Q: A proline sits in a loop just past a helix on the target, a bacterial ABM domain-containing protein. What does a 91-residue minibinder need to fit the surface around it?

The target sequence: MTIEYIRYVLVEHEPAALIAAYEQARVHLDMAPECLAYDLTQCDDEPNSLILRIEWTSGAAHMQGFRRGPHFPPFLAAIRAFIPEIAEMRHYRPRIVSGS

The starting binder: GEDKYIDLERIIDGEKMYFVVFLRDREEGNDEYIEVIVFAKDPEGHTNLYKLRVDKKSDEINEEDLKKIKDEKKREVVEEIVKEAVKKYKQ

Folding the sequences together gives this model.
Amino acid sequence: MTIEYIRYVLVEHEPAALIAAYEQARVHLDMAPECLAYDLTQCDDEPNSLILRIEWTSGAAHMQGFRRGPHFPPFLAAIRAFIPEIAEMRHYRPRIVSGS
Amino acid sequence: GEDKYIDLERIIDGEKMYFVVFLRDREEGNDEYIEVIVFAKDPEGHTNLYKLRVDKKSDEINEEDLKKIKDEKKREVVEEIVKEAVKKYKQ
């Protein structure tokens, strides 16, 4: 499993527009077997700063499965306008230190 | 031009690298440029993100943006990718 974090810092768009776009886009993640979970979060102090967190079965499943598969084009189309305002996009090893 | 997504591939040090390049025309004050965003990905999806400005007339990459890439080898690769992507963008 790998975790992808995508941080948006919005300048040209309102946070509500990005949130609405992901409400439309999420069905394409729901249908993708490579996607285990996702959530979109918003910074309390800076409403224009949002983070999408996606759990992929593996980096290879993300790159070779989802990116090459039928669910990526409609997912991209739904969020296309916001891509220039991505500030950070990285994969992380999960749960190096964790608790409950 | 319109927003454009260009996929490029390279083999670097025996490893296949994927480049997804977003390009769009921008105007900031009196400056007109092409905004270029490079997502450089390895086969496992590890991603480096680079944002560069390119002069619309000369196709020259902004030197300050290039200098932010501290690794010389990475800077040379990104420069090559941006030049190819801009060429395709203007076709």

A: The binder lays four strands across that surface, and we can follow it step by step, comparing each variant with the template, the best design so far. Every structure and outcome here is a model's prediction, plausible but unconfirmed by measurement.

Q: Does R26P, in the binder's second strand, disrupt association with the target?

A: Yes, association is predicted to suffer, so the starting design remains the template. Binder Arg26 forms a salt bridge with target Glu12, whereas the proline variant cannot be placed reliably on the target. Proline removes both the charge and a backbone NH, and either loss could matter.

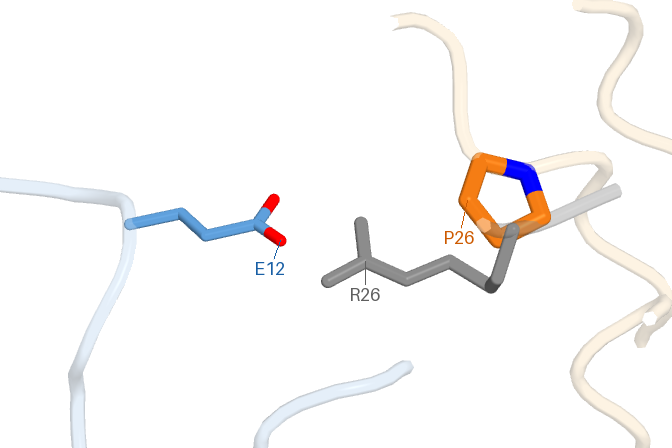
R26P beside target Glu12, with the old side chain in gray, the new one in orange and target residues in blue. Throughout, dashed lines are the polar contacts of just the one model drawn; some don't hold up in repeat predictions, and the text doesn't count them.

Q: Is V20D, in the same strand, predicted to strengthen or weaken binding?

A: It is predicted to strengthen it greatly, and this variant becomes the template. Binder Val20 only grazes target Arg67, while aspartate forms a salt bridge with it. The gain probably comes from giving that positive charge a negative partner.

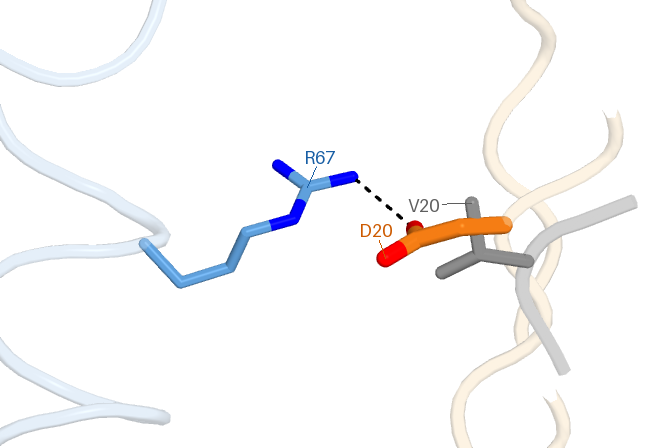
V20D beside target Arg67.

Q: Is E44G, in a binder loop, harmful or helpful to the complex?

A: Harmful, by prediction, so Glu44 stays. The glutamate lightly touches target Gly59, Ala60, Met63 and His91, and glycine keeps only the contacts with Gly59 and His91. Such faint contacts explain little, though glycine may loosen the loop.

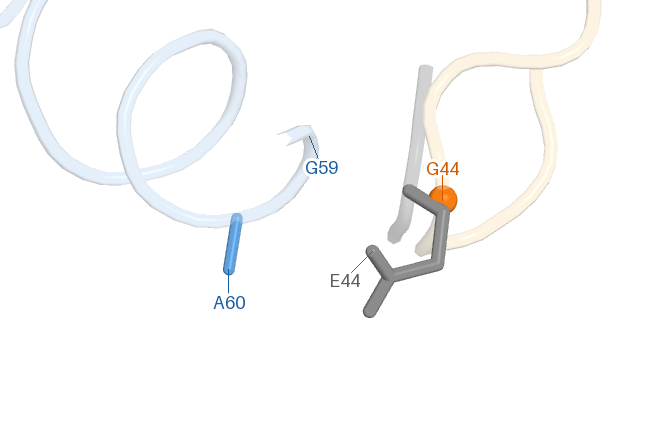
E44G beside target Gly59 and Ala60.

Q: Is Y5G in the first strand, together with E35Q in the third, bad news for binding?

A: Neither good nor bad in the prediction, and the template stands. Binder Tyr5 rests against target Leu76 and Ile83, whereas glycine merely brushes target Arg80. Binder Asp3 also loses its bonds to Arg80, and binder Phe22 trades target Pro84 for Leu76. Position 35 skims Pro84 either way. The contacts do not make clear why losing the ring costs so little.

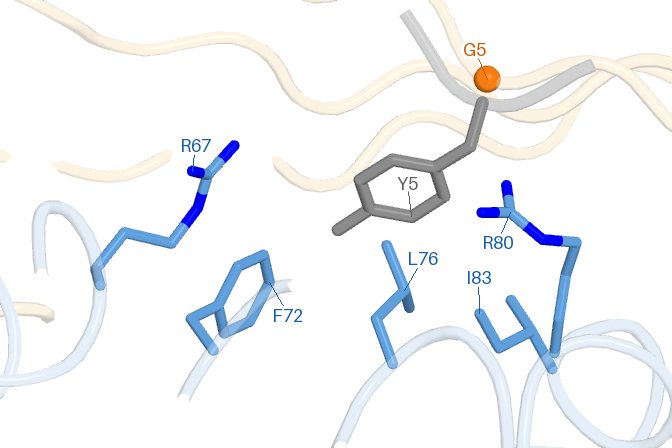
Y5G with target Arg67, Phe72, Leu76, Arg80 and Ile83.

Q: Comment on whether F22N, in the second strand, favours or disfavours binding.

A: It strongly disfavours predicted binding and is dropped. Binder Phe22 lies against target Ile83 and Pro84, and with asparagine no dependable arrangement of the complex emerges. A small polar amide is presumably a poor cover for this nonpolar patch.

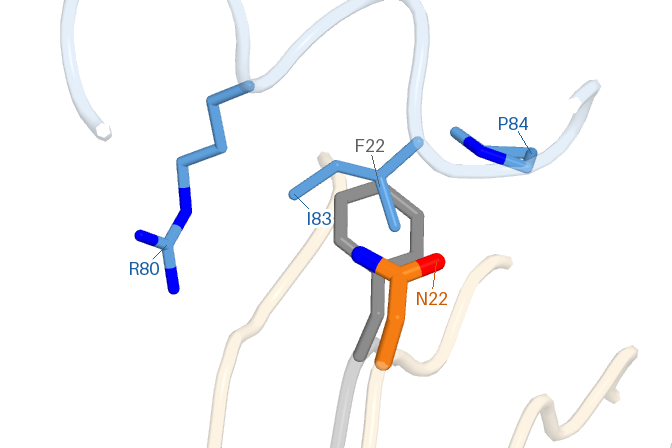
F22N with target Arg80, Ile83 and Pro84.

Q: Does D20N, paired with H46N in the fourth strand, disrupt association?

A: Yes, modelled association is weaker, and neither substitution is kept. The salt bridge from binder Asp20 to target Arg67 becomes a hydrogen bond, and binder Asp7 loses its own bridge to that arginine. Position 46 stays in faint contact with target His91, whose backbone hydrogen bond from the binder shifts from Gly45 to Glu44. Lost charge is a plausible cause, though this step does not separate the two substitutions.

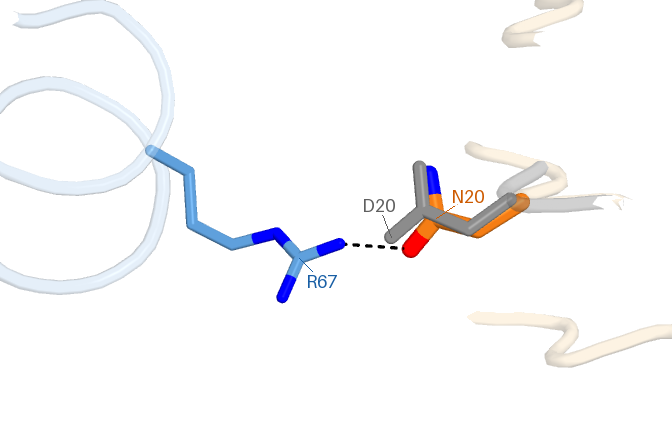
D20N beside target Arg67.

Q: Is K51F, in the fourth strand, expected to strengthen or weaken binding?

A: It is expected to weaken it severely, so Lys51 stays. The lysine donates a hydrogen bond to the backbone of target Pro84, while the phenylalanine variant has no trustworthy placement. The ring cannot supply that bond and may also be too bulky here.

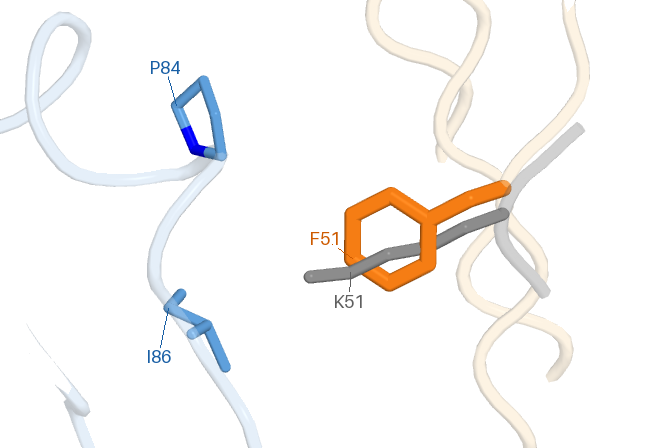
K51F beside target Pro84 and Ile86.

Q: Are Y5F and Y18I, in the first and second strands, harmful or helpful together?

A: Helpful, as computed, and both enter the template. Binder Phe5 keeps the tyrosine's packing against target Leu76 and Ile83. Binder Tyr18 leans on target Met63 and hydrogen-bonds to Gln64, whereas isoleucine only just reaches target Met63 and Arg68. These sparser contacts do not explain the gain, and neither substitution can take the credit alone.

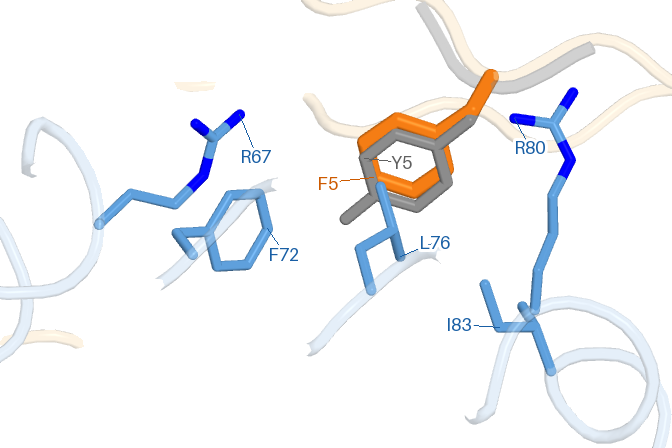
Y5F with target Arg67, Phe72, Leu76, Arg80 and Ile83.

Q: Is R26D bad news for binding?

A: Yes, the prediction is bad news, and Arg26 is retained. Its salt bridge to target Glu12 disappears, and aspartate finds no lasting contact. Since proline also does worse here, the common factor seems to be the loss of a long, positive side chain that reaches the glutamate.

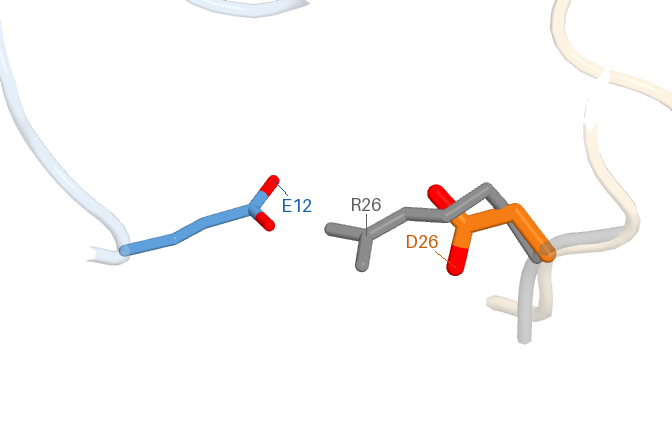
R26D beside target Glu12.

Q: Comment on whether F5E favours or disfavours binding.

A: It heavily disfavours modelled binding, so Phe5 stays. Glutamate still touches target Leu76 and gains a salt bridge to Arg67, but leaves Ile83. Binder Asp3 also loses its bonds to target Arg80, and binder Phe22 shifts off target Pro84. Those losses accompany the tolerated glycine too, so the likelier problem is a charge placed against a nonpolar patch.

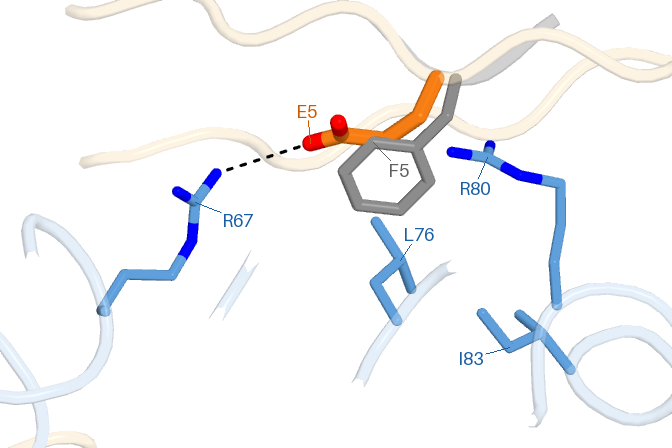
F5E with target Arg67, Leu76, Arg80 and Ile83.

Q: Does D3V, in the loop near the binder's amino terminus, disrupt association?

A: No, association is predicted to improve, and Val3 joins the template. Valine gives up the aspartate's salt bridge to target Arg80 but keeps the backbone hydrogen bond, and it nestles against both Arg80 and Pro84. Nonpolar contact appears to be worth more here than the charge pair. Among other shifts, binder Phe22 moves from target Pro84 to Leu76, and binder Thr47 gains a backbone hydrogen bond to target Arg90.

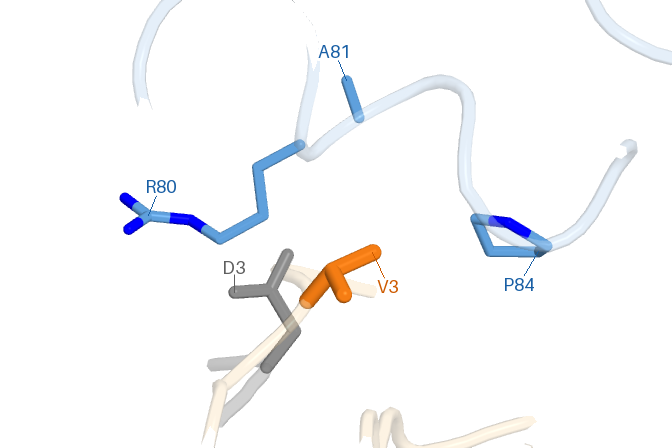
D3V with target Arg80, Ala81 and Pro84.

Q: Are G45L and T47M, both in the fourth strand, predicted to strengthen or weaken binding?

A: They are predicted to weaken it sharply, and the template is unchanged. Binder Gly45 and Thr47 make backbone hydrogen bonds to target His91 and Arg90, respectively, and both bonds vanish. Leucine holds no stable contact, while methionine settles against target Met63 and Met89. The added packing apparently cannot replace the backbone bonds, though either substitution could be responsible.

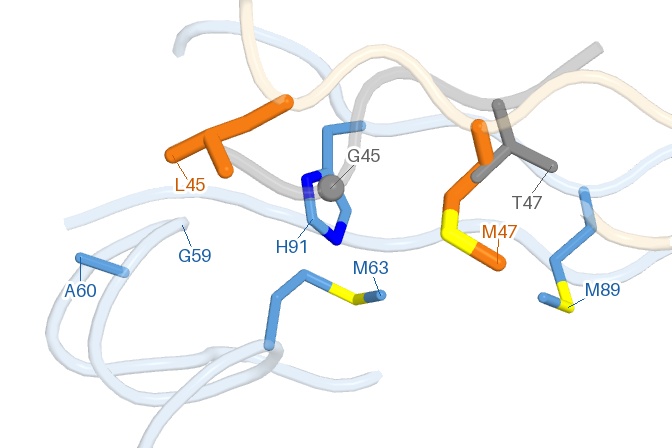
T47M and G45L with target Gly59, Ala60, Met63, Met89 and His91.

Q: Is G45Y alone harmful or helpful to the complex?

A: Very harmful in the model, so Gly45 stays. Tyrosine keeps the backbone bond to target His91, presses against Gly59, Ala60 and Met63, and hydrogen-bonds to Gln64. However, binder Thr47 loses its backbone bond to target Arg90. Taken with the leucine variant, this suggests that bulk at position 45 strains the strand's fit, even when it adds contacts.

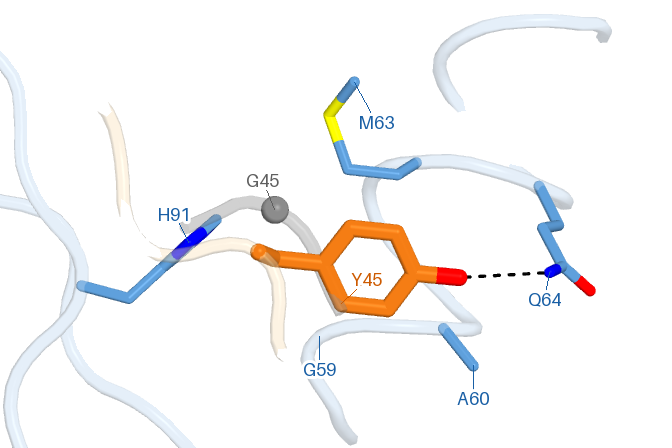
G45Y with target Gly59, Ala60, Met63, Gln64 and His91.

Q: Is I37T in the third strand, with E72P in the binder's second helix, bad news for binding?

A: Neither good nor bad, as predicted binding hardly moves, and neither is adopted. Binder Ile37 sits against target Pro84, which the smaller threonine only grazes. Binder position 72 has no persistent target contact before or after. Close packing from position 37 therefore seems dispensable, at least in this pairing.

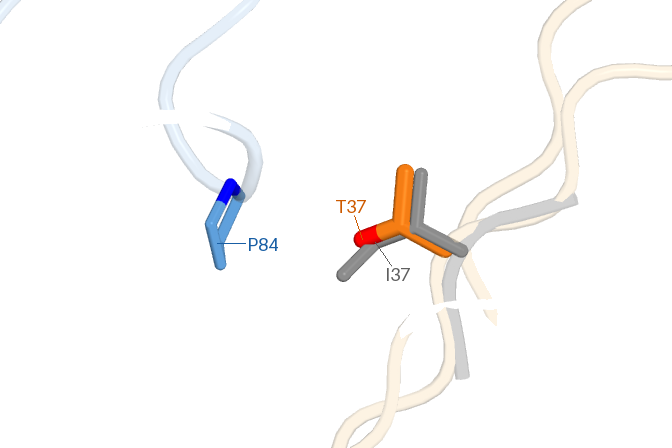
I37T beside target Pro84.

Q: Comment on whether F22N favours or disfavours binding on the present template.

A: It again strongly disfavours predicted binding, and Phe22 is kept. The ring now spans target Leu76, Arg80 and Ile83, while asparagine reaches only Ile83. Binder Val3 also loses its backbone bond to Arg80, which suggests that the ring helps seat the nearby loop.

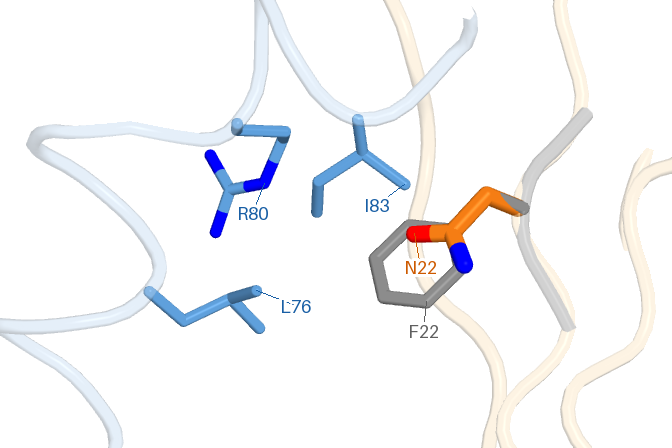
F22N with target Leu76, Arg80 and Ile83.

Q: Do F5Y and E35Q together disrupt association?

A: No, computed association is essentially unaffected, and the template stands. Either ring at binder position 5 covers target Phe72 and Leu76, and tyrosine adds a hydrogen bond to Arg67. Position 35 still skims target Pro84, while binder Thr47 loses its bond to target Arg90. The hydroxyl seems to matter little, hinting that Y18I contributes to the earlier paired gain, although no step isolates it.

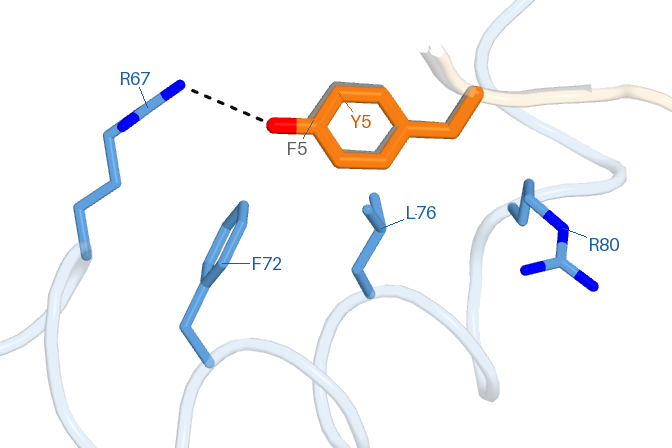
F5Y with target Arg67, Phe72, Leu76 and Arg80.

Q: Is P43V in a loop, with N48D in the fourth strand, predicted to strengthen or weaken binding?

A: Neither; predicted binding stays about the same, and the pair is not carried forward. Proline and valine both brush target Gly59, Ala60, Met63 and Gln64. Aspartate loses the asparagine's faint contact with target Arg90, and binder Thr47 loses its backbone bond there. That bond alone is thus unlikely to explain the large cost of G45Y.

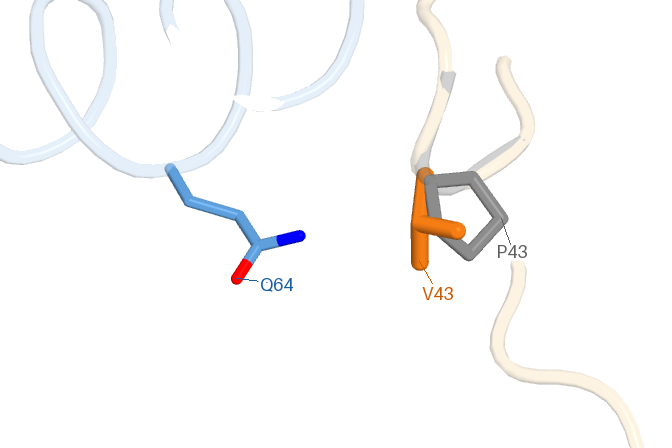
P43V beside target Gln64.

Q: Which design comes out best overall?

A: The one carrying D3V, Y5F, Y18I and V20D, which is predicted to bind far better than the start.

Its sequence: GEVKFIDLERIIDGEKMIFDVFLRDREEGNDEYIEVIVFAKDPEGHTNLYKLRVDKKSDEINEEDLKKIKDEKKREVVEEIVKEAVKKYKQ

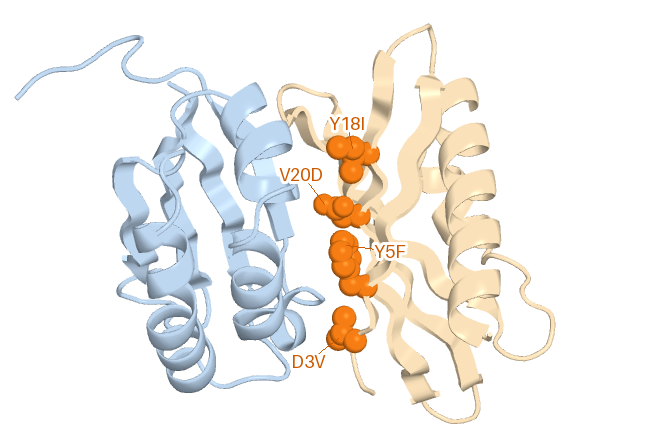
The whole final complex, with the target in pale blue, the binder in pale orange and the side chains that differ from the start as orange spheres.

Q: What does this target want from a binder?

A: The predictions favour a nonpolar centre bordered by matching charges. At the centre, binder Phe22 supplies a large ring for target Leu76, Arg80 and Ile83, and a small nonpolar Val3 suits target Arg80 and Pro84. Binder Phe39 covers target Ile83, Ile86 and Met89, though no step varies it.

Around that centre, they favour an acid at binder position 20 for target Arg67, an arginine at 26 for target Glu12, and a lysine at 51 to hydrogen-bond with the target backbone at Pro84 and Ile86. Glycine is preferred at binder position 45, where the backbone meets target His91. Binder positions 35, 37, 43 and 48 look more tolerant, judging from paired substitutions.

The predictions argue against bulk at binder position 45, a small polar residue at 22, an acid at 5, an acid or proline at 26, and phenylalanine at 51. An added contact is no guarantee of better modelled binding: a new salt bridge to target Arg67 accompanies a large gain from position 20 and a large loss from position 5, so a side chain's surroundings seem to count as much as its partner.